Side-chain replacements in a minibinder against the Veg protein

The surface covered by the binder was a patch of β-strands, with adjoining loops and a little helix, on the Veg protein from Eubacteriales. The binder was a helical miniprotein of 89 residues. All structures, and every judgement of whether a replacement strengthened, weakened or preserved binding, were computed rather than measured.

Target sequence: MIDAKSVDNIRKVLESNVGQKVRLKANRGRRRSCEMEGVIADTYHNLFTVQVGTDSNSVQTLSYTYSDVLISNVELVVCSNNEKICTG

Starting binder sequence: PSERELVRMVRREAVERVKREKGEDYVPSKELEAVFNYAYQQARIYPDQAGADWIAANTLEALGYDDETIMEIMAEGVLELLRLIAANQ

Co-folded model of the target and the binder:
């Protein structure tokens, strides 16, 4: 069950972590998931972006909604302190 | 059409609708590009749920429209085209 206050809290946490290196685990469909490292790049009203890649030639941008974090469709852990972003 | 082609078609339609509102020199913002990137990701995970409504609503919100205005714009026929595109997955 998702409410607007929980989504707003996740947004605020993501906003405060722009530029932080994170490990993410995300559902890729068909029972697949992946783990990768990236940097939280931008935050918008309904979604945020993570730049993922190992060098400047292969940087990709992934987009997720704050609801995705809340329901654990994507999990984010800040690399510098191992804190999971989803707090509720 | 491929999932990528479907997302490009939806992006084009949404941008063309915005040009009718804001002028022909409109260029998609970074936020709008992030919305389309999310739609591409969702189409890969849930091909039958690539959400034309979600794309339209988030595009309009990224352009600064409030919820009431978004609902009014979405009542126009562009949603039917976006839904047809999504249904071809």
């Amino acid at each position: 069950m998702i409410d607007a206050k929980s989504v707003d809290n996740i947004r605020k946490v993501l906003e405060s972590n722009v530029g932080q290196k994170v490990r993410l685990k995300a559902n890729r469909g068909r029972r697949r998931s992946c783990e990768m490292e990236g940097v939280i790049a931008d935050t918008y009203h309904n979604l945020f972006t993570v730049q993922v890649g190992t060098d400047s030639n292969s940087v990709q941008t992934l987009s997720y909604t704050y609801s995705d974090v809340l329901i654990s469709n994507v999990e984010l852990v800040v690399c510098s302190n191992n804190e999971k972003i989803c707090t509720g | 059409p491929s999932e990528r082609e479907l997302v490009r078609m939806v992006r084009r339609e949404a941008v063309e609708r915005v040009k009718r509102e804001k002028g022909e020199d409109y260029v998609p913002s970074k936020e709008l590009e992030a919305v389309f990137n999310y739609a591409y990701q969702q189409a890969r995970i849930y091909p039958d749920q690539a959400g034309a409504d979600w794309i339209a609503a988030n595009t309009l919100e990224a352009l600064g429209y409030d919820d009431e205005t978004i609902m009014e714009i979405m009542a126009e026929g562009v949603l039917e085209l976006l839904r047809l595109i999504a249904a071809n997955q």

The starting design met the target through its second helix. Binder Lys30 formed a salt bridge with target Asp42, binder Glu31 and Ala34 lay against target Tyr44, and binder Val35 touched target Leu47. Binder Ala34, Asn37 and Gln41 hydrogen-bonded to the target strand carrying Thr61 and Ser63. Binder Tyr38 covered target Ser63, Tyr64 and Thr65 and hydrogen-bonded to target Asp68, while binder Ile45 rested on target Arg28 and Gly29. Each round modified the working design, meaning the best design up to that point, and was compared with it.

In round 1, when binder Glu31 to Ile and Ala34 to Arg were tested, the variant came out far behind the working design in predicted binding. It could not be placed reliably on the target. Both original residues had adjoined target Tyr44, and arginine may have been too large for the space alanine occupied, although the two effects were not separated.

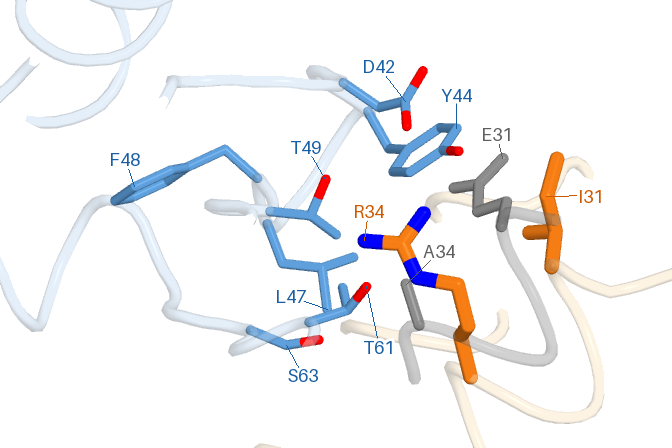
Binder Ala34 to Arg and Glu31 to Ile, overlaid on the earlier pose, with old side chains gray, new ones orange and target residues, including Tyr44, Leu47 and Ser63, blue. Only one of the repeated predictions is pictured each time, with dashes for its possible hydrogen bonds; the text goes by what most predictions agree on, which may be fewer bonds.

For the round 2 variant, with binder Glu31 to Leu and Tyr38 to Arg, the computed strength of binding shrank sharply. The replacements removed a glutamate beside target Tyr44 and the ring covering target Ser63 to Thr65. No dependable complex emerged, so what the new side chains did remained unknown.

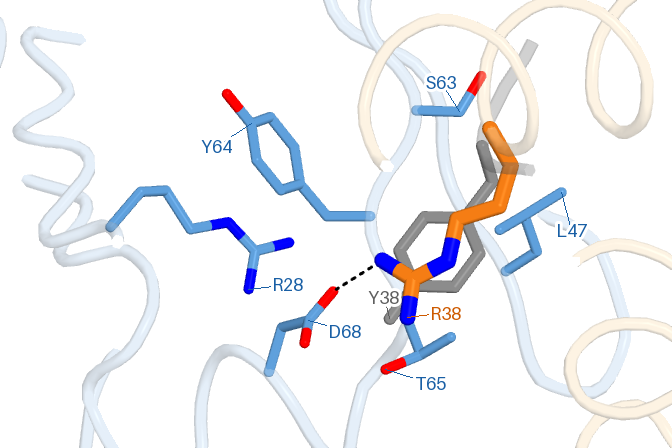
Binder Tyr38 to Arg, with target Ser63, Tyr64, Thr65 and Asp68.

The round 3 variant, carrying binder Tyr38 to Thr and Ile45 to Phe, was predicted to bind much less tightly than the working design. Its position on the target was uncertain. Threonine was probably too short to cover the strand and reach target Asp68, though a bulky phenylalanine beside target Arg28 and Gly29 could also have contributed.

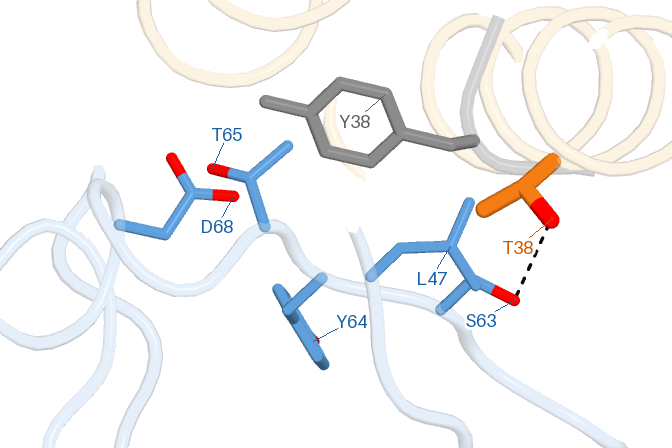
Binder Tyr38 to Thr, with target Leu47, Ser63, Tyr64, Thr65 and Asp68.

With binder Pro28 to Ser and Asp48 to Glu in round 4, the target was expected to be held more tightly, and this variant became the working design. Binder position 28 made no lasting target contact before or after. Binder Asp48 had made none either, but Glu48 formed a salt bridge with target Arg30, plausibly because the extra methylene brought its carboxylate within reach. Elsewhere, target His45 gained packing from binder Tyr26 and hydrogen bonds from binder Glu31. The benefit could not be assigned to either replacement alone.

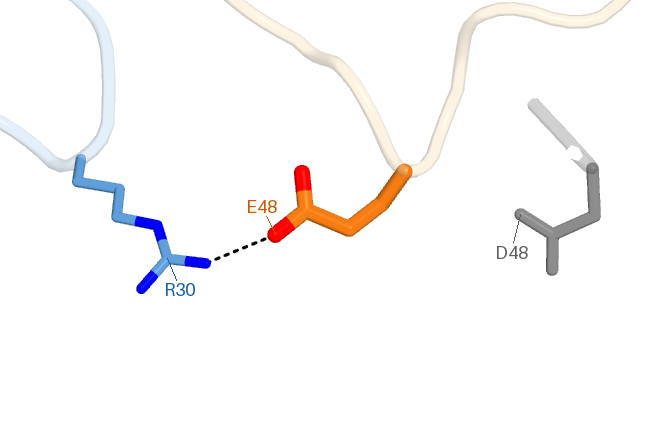
Binder Asp48 to Glu beside target Arg30, with the old binder overlaid on the new pose.

In round 5, the predicted outcome of binder Glu31 to Lys and Asn37 to His was a large loss of binding. The glutamate had hydrogen-bonded to the side chain and backbone of target His45, and the asparagine to target Ser63 and the backbone of Thr61. Reversing a charge and exchanging an amide for a ring may have disrupted these bonds, but the modelled complex was too uncertain to show it.

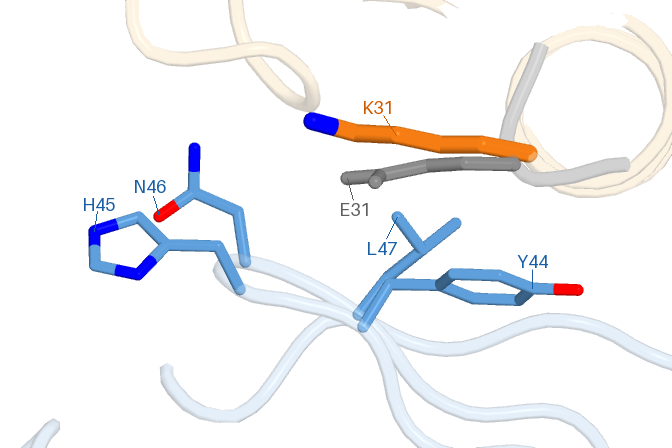
Binder Glu31 to Lys, with target Tyr44, His45, Asn46 and Leu47.

When binder Tyr26 to Glu and Ile45 to Thr were tested in round 6, predicted binding fell behind that of the working design. Binder Glu26 did not keep the tyrosine's contact with target His45, and binder Glu31 also let go of that histidine. Binder Thr45 lay against target Asn27, whereas isoleucine had met target Arg28. A new hydrogen bond from the backbone of binder Glu61 to target Asn46 apparently did not compensate.

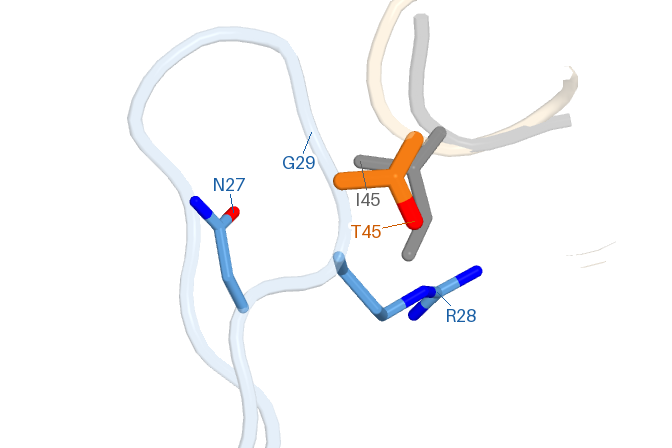
Binder Ile45 to Thr, with target Asn27, Arg28 and Gly29.

For the round 7 variant, with binder Trp54 to Phe and Gly64 to Asn, the computed strength of binding grew greatly, and both replacements entered the working design. The glycine had only grazed target Asn46, whereas the asparagine nestled against target His45 and Asn46 and hydrogen-bonded to the histidine. Binder Arg4 also gained contact with target Ser58, and the backbone of binder Glu61 bonded to target Asn46, although target His45 lost its packing with binder Tyr26 and its hydrogen bonds with binder Glu31. A small amide seemed well suited to this polar target loop. Binder position 54 had no persistent target contact in either form, but an indirect contribution was not excluded.

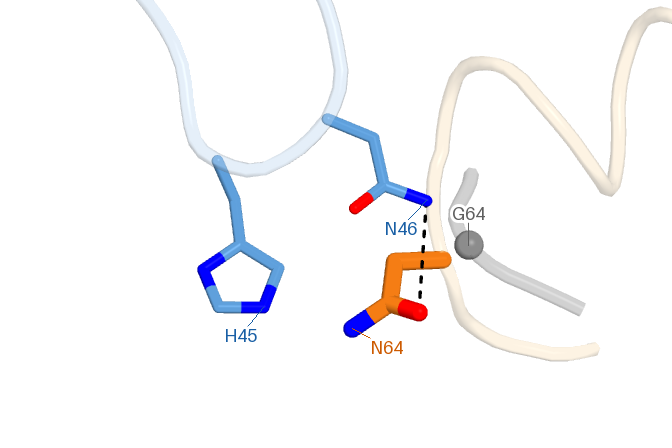
Binder Gly64 to Asn, with target His45 and Asn46.

The round 8 variant, carrying binder Arg4 to Tyr and Lys30 to Ile, was predicted to bind less tightly than the working design. The arginine had touched target Ser58 and hydrogen-bonded to its backbone, while the tyrosine lay on target Gln60 instead. The uncharged isoleucine could not keep the salt bridge to target Asp42, and binder Ala34 lost its packing against target Tyr44. Giving up the polar links was a likely cause.

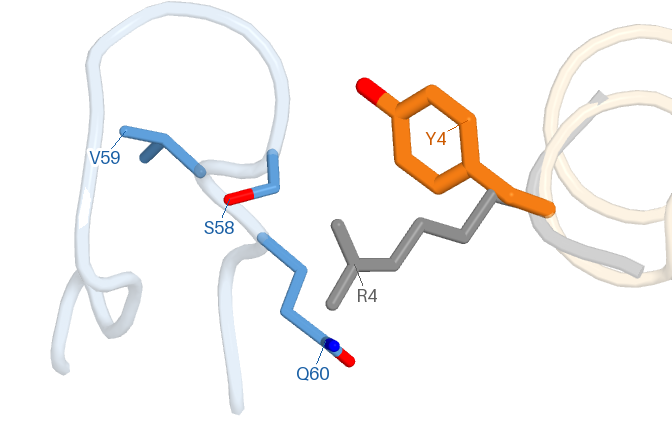
Binder Arg4 to Tyr, with target Ser58, Val59 and Gln60.

With binder Glu61 to Asn and Asn64 to Tyr in round 9, the target was expected to be held far more weakly. Binder position 61 kept its hydrogen bond to target Asn46, which came from the backbone. Binder Tyr64, however, only brushed target His45 and Asn46, suggesting that the large ring could not settle where the amide had. Binder Arg4 also lost its packing on target Ser58.

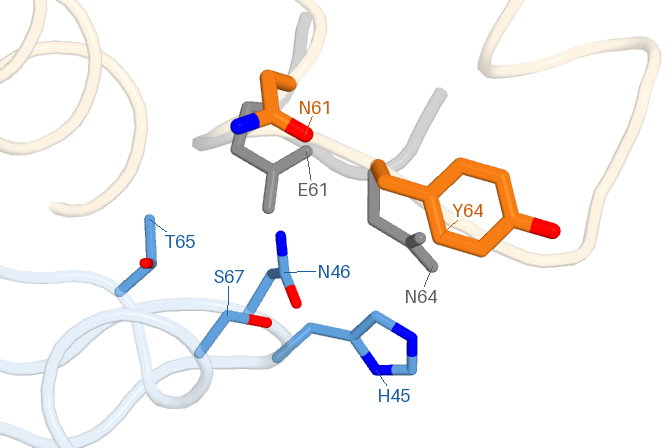
Binder Asn64 to Tyr and Glu61 to Asn, with target His45, Asn46, Thr65 and Ser67.

In round 10, the computed outcome of binder Gly51 to Asp and Asn64 to Gly was a large loss of binding. Restoring glycine removed that position's hold on target His45, and the links from binder Glu61 to target Asn46 and binder Arg4 to target Ser58 diminished or disappeared. This undid much of what had appeared in round 7. Binder position 51 formed no stable target contact either way, so contacts could not explain any share it had.

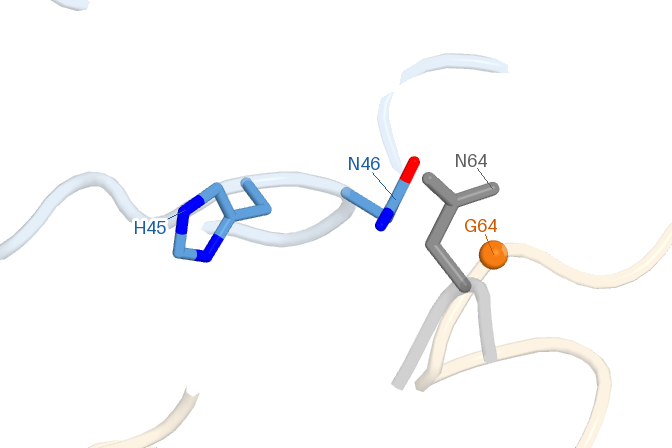
Binder Asn64 to Gly, with target His45 and Asn46.

When binder Tyr38 to Arg and Asn64 to Gly were tested in round 11, the variant trailed the working design in predicted binding. Glycine again gave up the contacts with target His45. The arginine still lay along target Ser63 to Thr65 and formed a salt bridge with target Asp68. Since the loss was milder than in round 10, arginine appeared able to do some of the tyrosine's work, and may not have been solely responsible for the result of round 2.

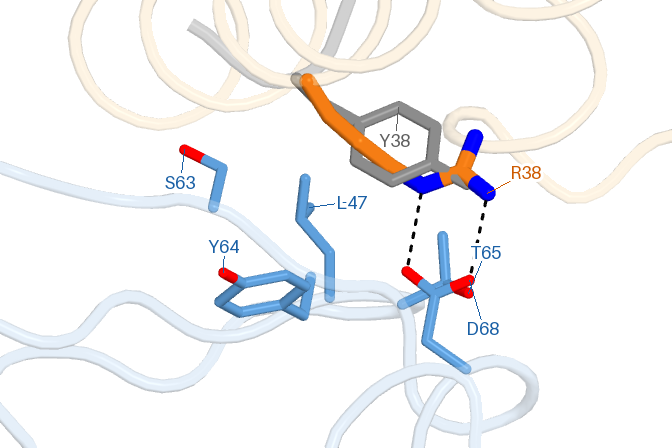
Binder Tyr38 to Arg, with target Leu47, Ser63, Tyr64, Thr65 and Asp68.

For the round 12 variant, with binder Val35 to Lys and Gln41 to Phe, the modelled strength of binding dropped steeply. No trustworthy arrangement of the two proteins was found. Lysine would have brought a charge near the nonpolar target Leu47, and phenylalanine could not have reproduced glutamine's hydrogen bond to the backbone of target Ser63. Either might have accounted for the loss.

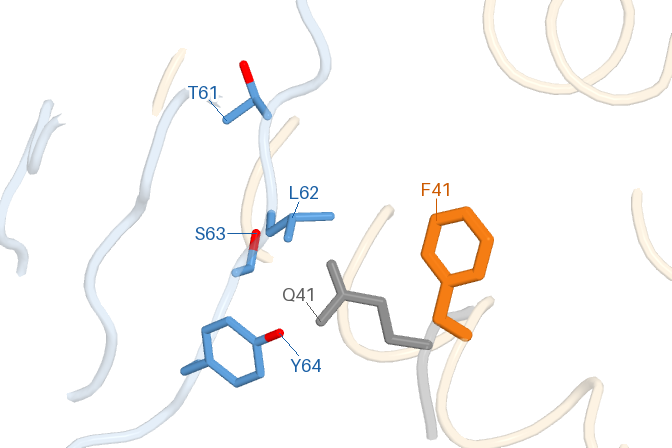
Binder Gln41 to Phe, with target Thr61, Leu62, Ser63 and Tyr64.

The round 13 variant, carrying binder Arg4 to Thr and Ala34 to Gln, was predicted to bind far less tightly than the working design. The threonine did not reach target Ser58. The glutamine touched target Tyr44 and Thr49 and hydrogen-bonded to target Ser63, and binder Tyr26 and Glu31 regained contacts at target His45. However, binder Lys30 lost its salt bridge to target Asp42, and binder Glu61 its bond to target Asn46. The longer side chain at binder position 34 may have made its own contacts at the expense of the wider fit.

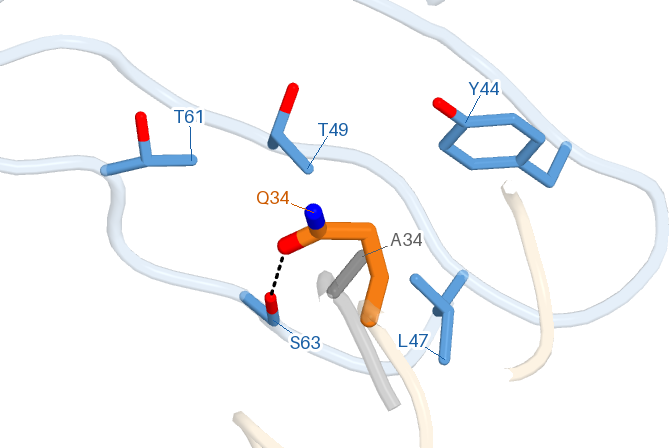
Binder Ala34 to Gln, with target Tyr44, Leu47, Thr49 and Ser63.

With binder Arg4 to Thr and Tyr38 to Ser in round 14, the target was expected to be held much more weakly. The variant had no well-defined placement. Serine, like threonine in round 3, was presumably too small to span the strand and reach target Asp68, but the arginine that had engaged target Ser58 was removed at the same time.

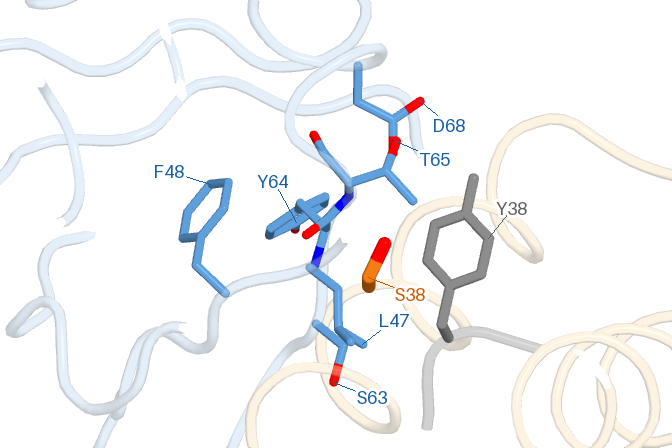
Binder Tyr38 to Ser, overlaid on the earlier pose, with target Ser63, Tyr64, Thr65 and Asp68.

In round 15, the predicted outcome of binder Glu31 to Pro and Arg44 to Tyr was a severe loss of binding. No reliable complex was obtained. Binder Arg44 had lacked a consistent target contact, whereas binder Glu31 had rested on target Tyr44. Proline has no backbone amide hydrogen and may have distorted the second helix, although variants with other residues at this position had also fared badly.

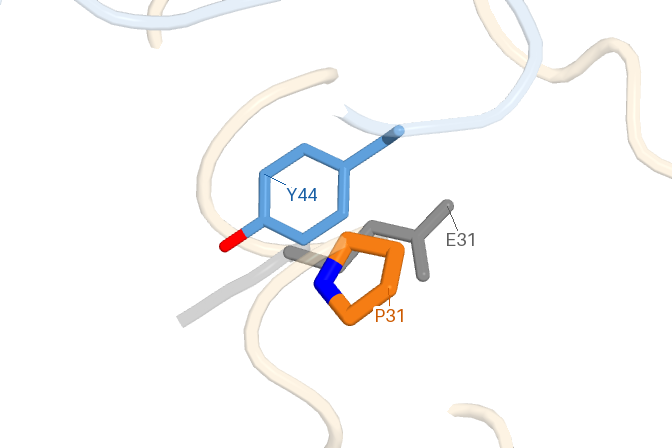
Binder Glu31 to Pro, with target Tyr44.

When binder Lys30 to Tyr and Gln41 to Val were tested in round 16, predicted binding came out far behind that of the working design. The binder sat differently on the target, and neither new side chain kept a regular contact. The salt bridge to target Asp42, the packing on target Leu62 and the hydrogen bond to the backbone of target Ser63 were all lost, suggesting that together they had helped to position the helix.

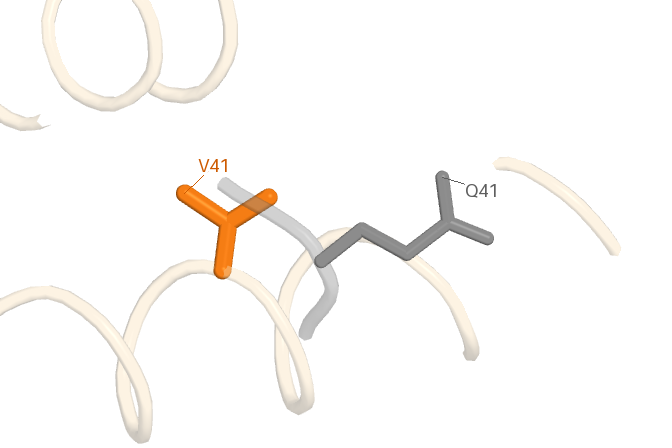
Binder Gln41 to Val, with the old binder overlaid on the new pose.

The best design overall was that of round 7, which carried binder Pro28 to Ser, Asp48 to Glu, Trp54 to Phe and Gly64 to Asn. It was predicted to bind far better than the starting design, and its interface was modelled with confidence.

Final binder sequence: PSERELVRMVRREAVERVKREKGEDYVSSKELEAVFNYAYQQARIYPEQAGADFIAANTLEALNYDDETIMEIMAEGVLELLRLIAANQ

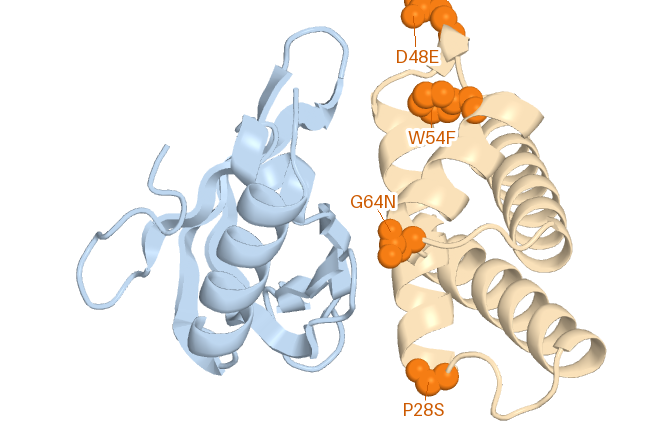
The whole final complex, with the target pale blue, the binder pale orange and the side chains that differ from the start as orange spheres.

Because replacements came in pairs, preferences at single positions remained inferences. The predictions favored a binder helix laid along the target strand from Thr61 to Thr65, with a small residue at binder position 34 and the amides of binder Asn37 and Gln41 bonding to the target backbone. At binder position 38 they favored a long side chain able to cover the strand and reach target Asp68, with tyrosine retained and arginine a possible substitute. Around this core they favored binder Lys30 opposite target Asp42, binder Glu31 on target Tyr44, binder Ile45 against target Asn27 to Gly29, binder Arg4 at target Ser58, and the compact amide of binder Asn64 against target His45 and Asn46. The salt bridge from binder Glu48 to target Arg30 was less certain, being absent from the final interface. The predictions disfavored variants that enlarged binder position 34, shortened position 38, replaced Glu31, removed the charge at position 30 or the amides at positions 37 and 41, or put glycine or tyrosine at position 64.